Researcher: The target is a putative lipoprotein from Croceibacter, possibly a single domain of it: MLRTYIKTILIVLGFGLSSCNSQTTEVITVVNEEEFNTLLANNSNAQLIDVRTVNEFNNGFINNAENIVYDINFKNKLEALDKTKPVMVYCKSGGRSAKASKILEAEGFKIVYDLDGGYDNYRKKAQ

The starting binder is this nanobody: DVQLVESGGGLVQPGGSLRLSCAASGFTFSNYLMGWFRQAPGKEREFIGAIISSGSETFYAVSVKGRFTISRDNSKNTLYLQMNSLRPEDTAVYYCAAGGILSRDSSEWSYWGQGTLVTVSS

Computed backbone of the complex, before any changes:
């Protein structure tokens, strides 16, 4: 009875018929380098993806990253990923990874972390 | 105190083999990408290869691919370099390195050993 009221109140008080700025669950979180490293250290099962080109990846990448290139076919390359586990995504400077994050959310991924400033910023601070 | 200590260098004939080891301490070895570099007299440090923290994937410079094999034992905090079919141009000081990213640029690696000399000569 009290639990029913709490759930009903939460549903009724949920403002925003559109989920653009919903407070109930954030799928995508933009994180800095320190937060990103903490997540990597604490989540050995986190799925780290580099959405840069093959050439960019071959010239350097974050430890344990898998290259899944952001292109027109990106959504078709996600079948090996577990939608119930966190995905950590990065690109060169944040543009492609922001777009990739939205596709991951649309495909039913529950938790997505997007590295702010991408690989270029990360490599400067990794030193 | 972080330490990387290479061993196993020495004199070997062309066509011979050597195995280098790098003993690591003072950091969580299993969280780091590990790599090998070498420096011949009068040359810049050259990237040899790297292995990701899990040990499941390795990456090699073209000059050594097919002849050198990188492995790691995370239970022993040890990185290895097996060098086969050695050539005089492989003569160099070999360095172990640890980092958070793979890079061919030596300045982007966090920790370094003191090096072990490999001489390939008849």
């Amino acid at each position: 009875m009290l639990r029913t009221y709490i759930k009903t109140i939460l549903i009724v008080l949920g403002f925003g018929l559109s989920s653009c700025n919903s407070q109930t669950t954030e799928v995508i979180t933009v994180v800095n380098e320190e937060e990103f490293n903490t997540l990597l250290a604490n989540n050995s099962n986190a799925q780290l993806i580099d959405v840069r080109t093959v050439n960019e990846f071959n010239n350097g990448f974050i430890n344990n990253a898998e290259n899944i290139v952001y292109d027109i076919n990106f959504k078709n390359k996600l079948e090996a990923l577990d939608k119930t586990k966190p995905v950590m995504v990065y690109c060169k400077s944040g543009g492609r990874s922001a777009k990739a994050s939205k596709i991951l959310e649309a495909e039913g991924f529950k938790i997505v972390y997007d590295l702010d400033g991408g690989y270029d910023n990360y490599r400067k601070k990794a030193q | 105190d972080v330490q990387l200590v290479e061993s196993g260098g020495g004199l070997v004939q062309p066509g011979g083999s050597l195995r280098l080891s790098c003993a690591a301490s003072g950091f969580t070895f299993s969280n780091y990408l590990m790599g090998w570099f070498r420096q011949a007299p009068g040359k810049e440090r050259e990237f040899i290869g790297a292995i990701i923290s899990s040990g499941s994937e390795t990456f090699y410079a073209v000059s050594v691919k097919g002849r050198f094999t990188i492995s790691r034992d995370n239970s022993k905090n040890t990185l290895y370099l097996q060098m086969n079919s050695l050539r005089p141009e492989d003569t160099a000081v070999y360095y172990c390195a640890a980092g958070g990213i793979l890079s061919r640029d030596s300045s982007e690696w966090s920790y370094w050993g003191q090096g072990t000399l490999v001489t390939v000569s008849s």

Where do they meet?

Modeller: All structures and binding effects here are computed, not measured. The site joins a target loop, Gly60 to Ala65, with a helix bearing Tyr119, Tyr122, Arg123 and Ala126. In the binder's CDR3, Gly100 and Leu102 pair their backbones with that loop, Ile101 lies between loop and helix, and Glu108 forms a salt bridge with target Arg123. CDR1 and CDR2 gather around target Phe61, Asn63 and Asn64.

Researcher: Say we put S53H into CDR2. Gain, loss, or no real change in binding?

Modeller: A large predicted loss. Binder Ser53 hydrogen-bonds to target Asn63 and Asn64 through its side chain, and to Asn63 through its backbone. Histidine may be too bulky, but the variant cannot be placed reliably, so its contacts are unknown.

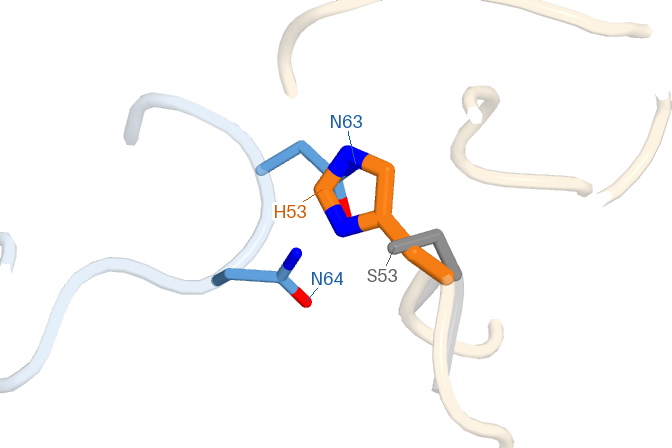
S53H overlaid on the earlier design's pose near target Asn63 and Asn64, with the old side chain gray, the new one orange and target residues blue. In every panel, a dashed line is a polar contact in that particular model; the discussion ignores those that don't recur across predictions.

Researcher: What happens to binding when the binder carries S53T?

Modeller: It is predicted to deteriorate sharply. Threonine keeps serine's hydroxyl, yet no dependable binding arrangement emerges. Its extra methyl may crowd the target asparagines.

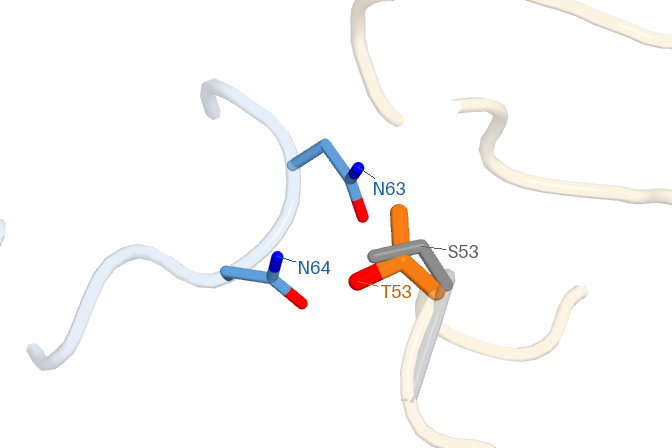
S53T overlaid on the earlier design's pose near target Asn63 and Asn64.

Researcher: Will the target be bound less tightly after L102I in CDR3?

Modeller: Yes, far less tightly, by prediction. Binder Leu102 rests against target Phe61, and their backbones hydrogen-bond. With isoleucine the complex is uncertain; branching nearer the backbone might disturb that pairing.

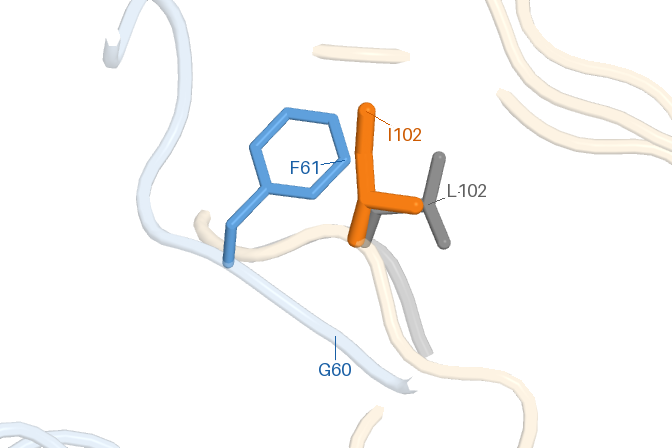
L102I with target Gly60 and Phe61.

Researcher: Suppose we introduce S107Q in CDR3. Gain, loss, or no change?

Modeller: A predicted loss. Serine and glutamine both only graze target Gln127, so the contacts do not explain it.

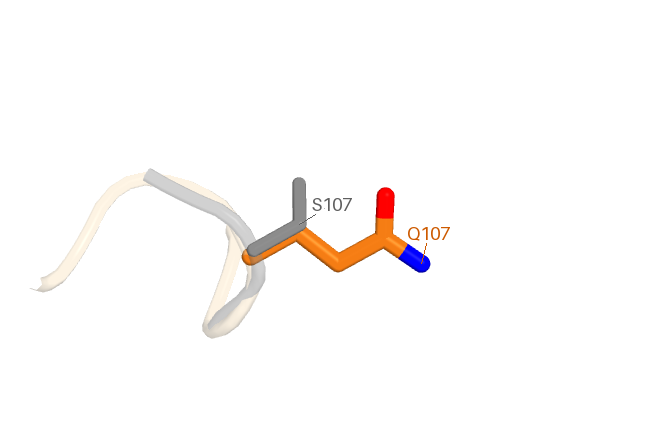
S107Q, with no target residue near enough to draw.

Researcher: What happens to binding with G100L in CDR3?

Modeller: It is expected to improve. The backbone hydrogen bond to target Asn63 remains, while leucine reaches Tyr122 and Ala126 on the target helix, probably covering nonpolar surface that glycine leaves open. This becomes the best design so far.

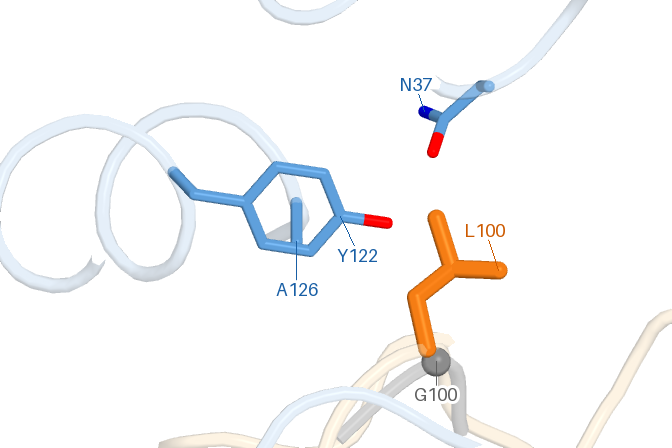
G100L with target Asn37, Tyr122 and Ala126.

Researcher: Will that design hold the target less tightly after S53G?

Modeller: Yes, binding is predicted to weaken. Glycine's backbone bonds to target Asn63 and Asn64, binder Ser54 adds a backbone bond to the latter, and binder Ile52 gains packing against target Phe61 and Asn64. Here these apparently fail to offset the lost hydroxyl or added flexibility, so serine stays.

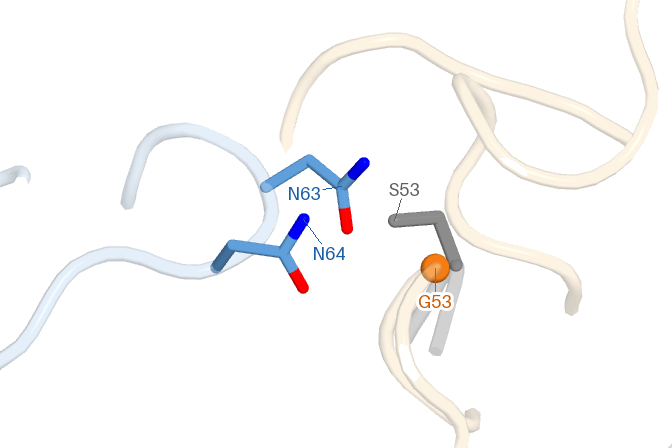
S53G with target Asn63 and Asn64.

Researcher: Say we engineer E57R into CDR2. Gain, loss, or no real change?

Modeller: A predicted gain. The glutamate has no lasting target contact, whereas arginine forms a salt bridge with target Glu66 and a hydrogen bond to the backbone of target Ala65. Complementary charge likely helps. E57R joins G100L in the best design so far.

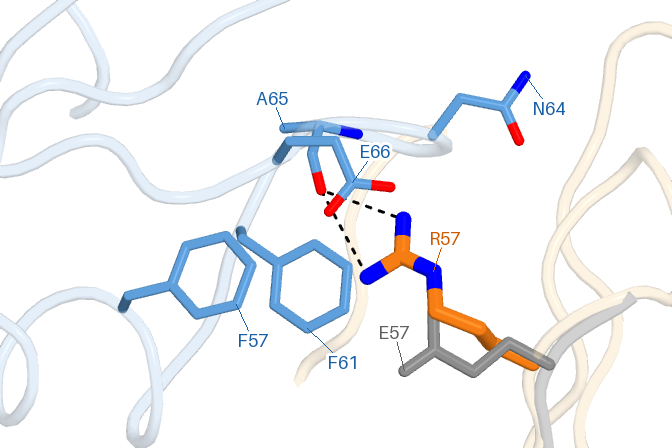
E57R with target Phe57, Phe61, Asn64, Ala65 and Glu66.

Researcher: How does binding respond to S53L?

Modeller: Predicted binding falls steeply. Leucine touches target Asn63 but makes none of serine's hydrogen bonds. Binder Asn31 also loses target Ala41 and Asn63, and binder Ile101 loses target Phe61, suggesting that the disturbance spreads.

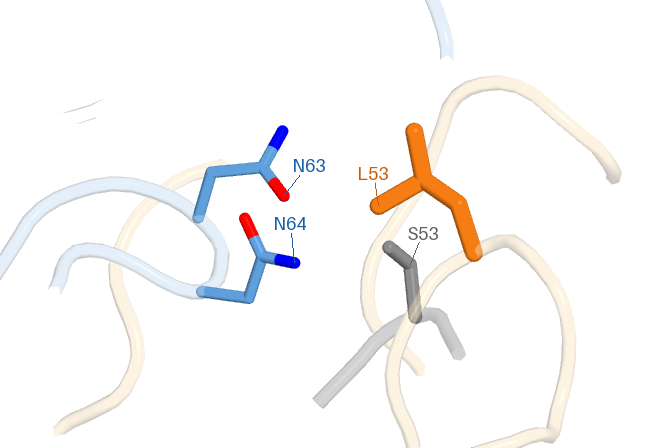
S53L with target Asn63 and Asn64.

Researcher: Is the target bound less tightly after L33Q in CDR1 together with S53N?

Modeller: Yes, much less tightly in the model. Binder Gln33 lies against target Asn63 as leucine does and adds a bond to its backbone, but binder Asn53 keeps only a side-chain bond to that residue. Despite new contacts elsewhere, binder Asn31 loses its bond to target Asn63, and binder Ile101 leaves target Phe61 and Ile62. Neither mutation can be blamed individually.

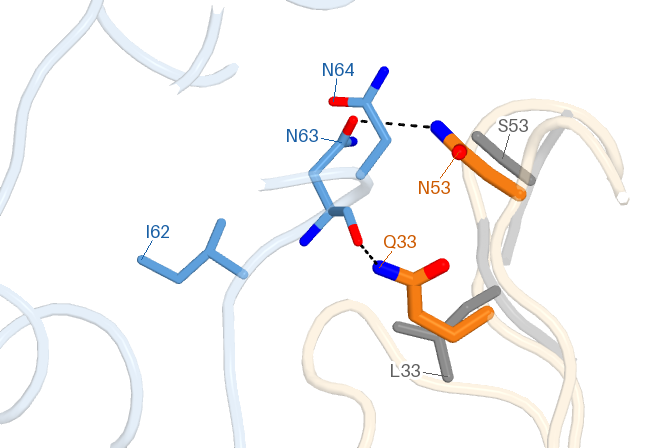
L33Q and S53N with target Ile62, Asn63 and Asn64.

Researcher: Say we put I101F into CDR3. Gain, loss, or neither?

Modeller: No real change is predicted. Phenylalanine retains target Tyr119, Tyr122 and Arg123, trading Phe61 and Ile62 for Ala126. Binder Leu102 gains contacts, while binder Leu100 and Ser110 lose theirs with target Ala126. The exchanges seem to cancel, and isoleucine stays.

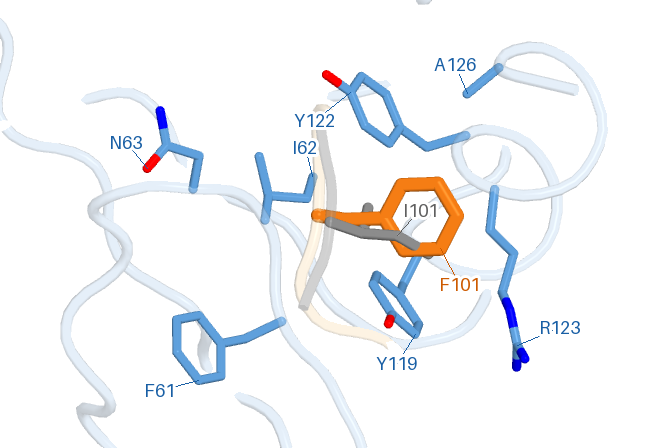
I101F with target residues including Phe61, Ile62, Tyr119, Tyr122, Arg123 and Ala126.

Researcher: What happens when the binder carries both L33A and S53G?

Modeller: Binding is predicted to improve. Alanine still touches target Asn63, and backbone bonds from binder Gly53 and Ser54 hold target Asn63 and Asn64 without the Ser53 hydroxyl. Binder Ile52 gains target Phe61, and binder Ser103 bonds to the backbone of target Asn59.

Smaller side chains may let the loops settle together. However, S53G alone is unfavorable in the design lacking E57R, and L33A is not seen alone, so the credit belongs to the pair. Both enter the best design so far.

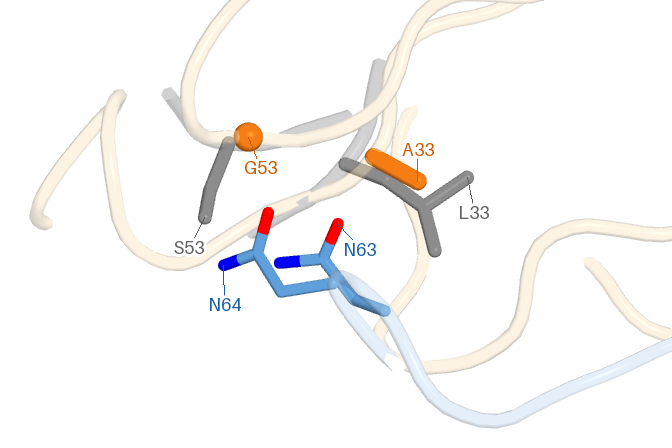
L33A and S53G with target Asn63 and Asn64.

Researcher: Will the target be held less tightly after G53Y?

Modeller: Yes, less tightly, as computed. Tyrosine packs against target Asn63 and Asn64 and bonds to the backbone of target Ser44. But binder positions 53, 54 and 57 lose their hydrogen bonds to target Asn64, and binder Ile52 loses its packing there. That network appears worth more than the ring's contacts.

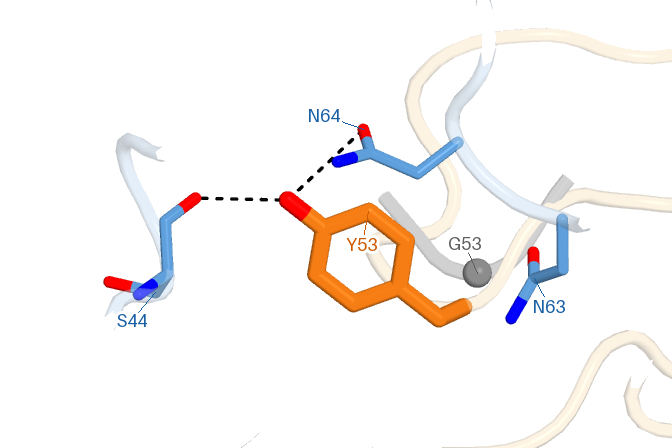
G53Y with target Ser44, Asn63 and Asn64.

Researcher: Suppose we combine L100V and I101S. Gain, loss, or no change?

Modeller: A large predicted loss. Valine preserves leucine's contacts with target Asn63 and Tyr122, while serine gives up isoleucine's packing against target Tyr119, Tyr122 and Arg123. That lost burial is a plausible cause, though the two mutations are not separated.

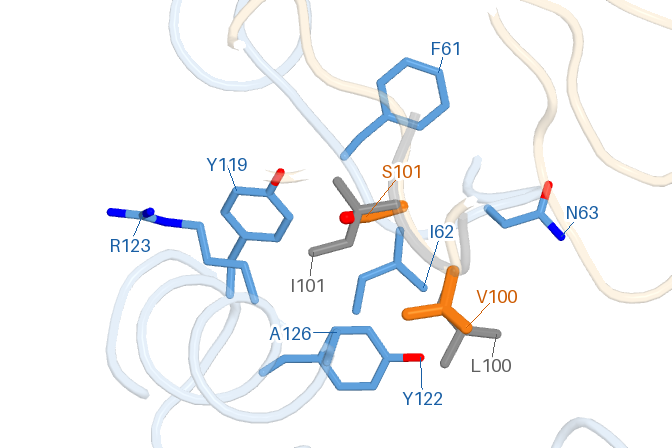
L100V and I101S with target residues including Asn63, Tyr119, Tyr122 and Arg123.

Researcher: What happens to binding with I52N in CDR2 plus L102N?

Modeller: It is expected to deteriorate greatly. Binder position 52 swaps packing against target Phe61 and Asn64 for a hydrogen bond to Asn64, while position 102 keeps its contacts with target Phe61. Binder Arg57 now touches that ring, but both it and Ser103 lose their bonds to the target backbone. Polar amides may suit this aromatic surface poorly, though each one's share is unknown.

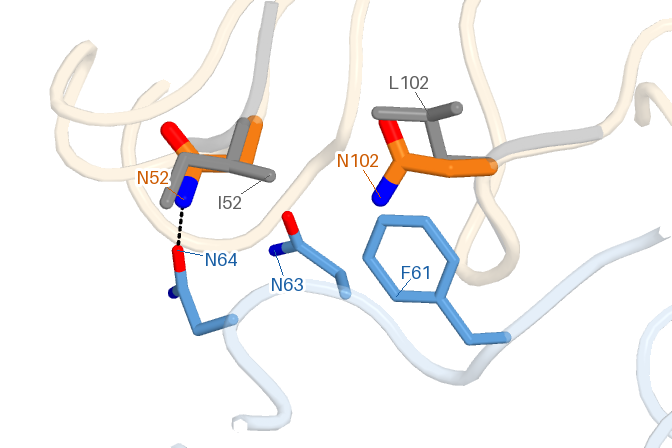
I52N and L102N with target Phe61, Asn63 and Asn64.

Researcher: Will the target be bound less tightly after Y32H in CDR1 with I52T?

Modeller: No, about equally tightly, by prediction. Either residue at binder position 32 only brushes target Asn63. Threonine loses most of isoleucine's packing, and binder Arg57 loses its bonds to the target backbone, but binder Ser54 gains a side-chain bond to target Asn64, perhaps compensating. Neither mutation is kept.

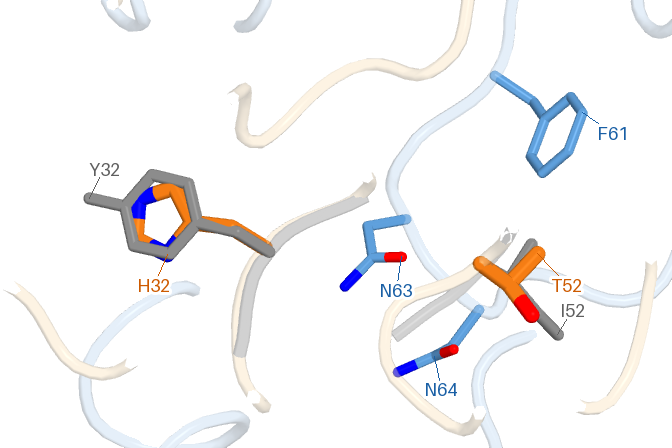
Y32H and I52T with target Phe61, Asn63 and Asn64.

Researcher: Which variant ranks best overall?

Modeller: The one carrying L33A, S53G, E57R and G100L. Its interface is confidently modelled, and it is predicted to bind far better than the start: DVQLVESGGGLVQPGGSLRLSCAASGFTFSNYAMGWFRQAPGKEREFIGAIIGSGSRTFYAVSVKGRFTISRDNSKNTLYLQMNSLRPEDTAVYYCAAGLILSRDSSEWSYWGQGTLVTVSS

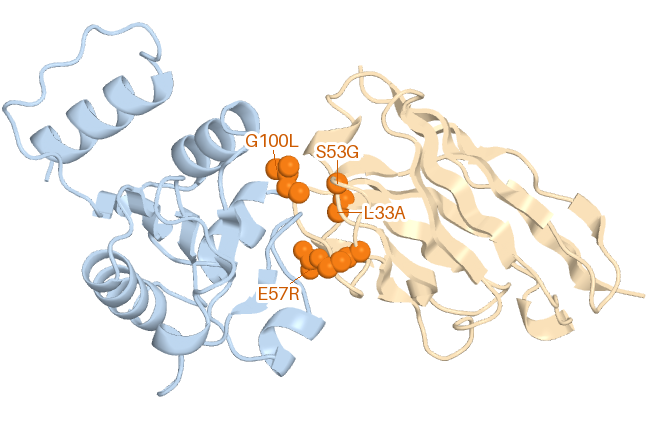
The final complex, with the target pale blue, the binder pale orange and side chains that differ from the start as orange spheres.

Researcher: What does this target want from a binder?

Modeller: The predictions favor backbone pairing from binder positions 100 and 102 to target Asn63 and Phe61, supported by hydrophobic side chains: leucine at both, and isoleucine or phenylalanine at 101 against the target helix. They also favor arginine at binder 57 facing target Glu66, with the salt bridge from binder Glu108 to target Arg123 retained.

Beside target Asn63 and Asn64, they favor a small residue at binder 53, ideally glycine paired with alanine at 33. In the binder, they disfavor the larger replacements seen at 53, isoleucine at 102, glutamine at 107, and the double mutations that put serine at 101 or asparagine at 52 and 102.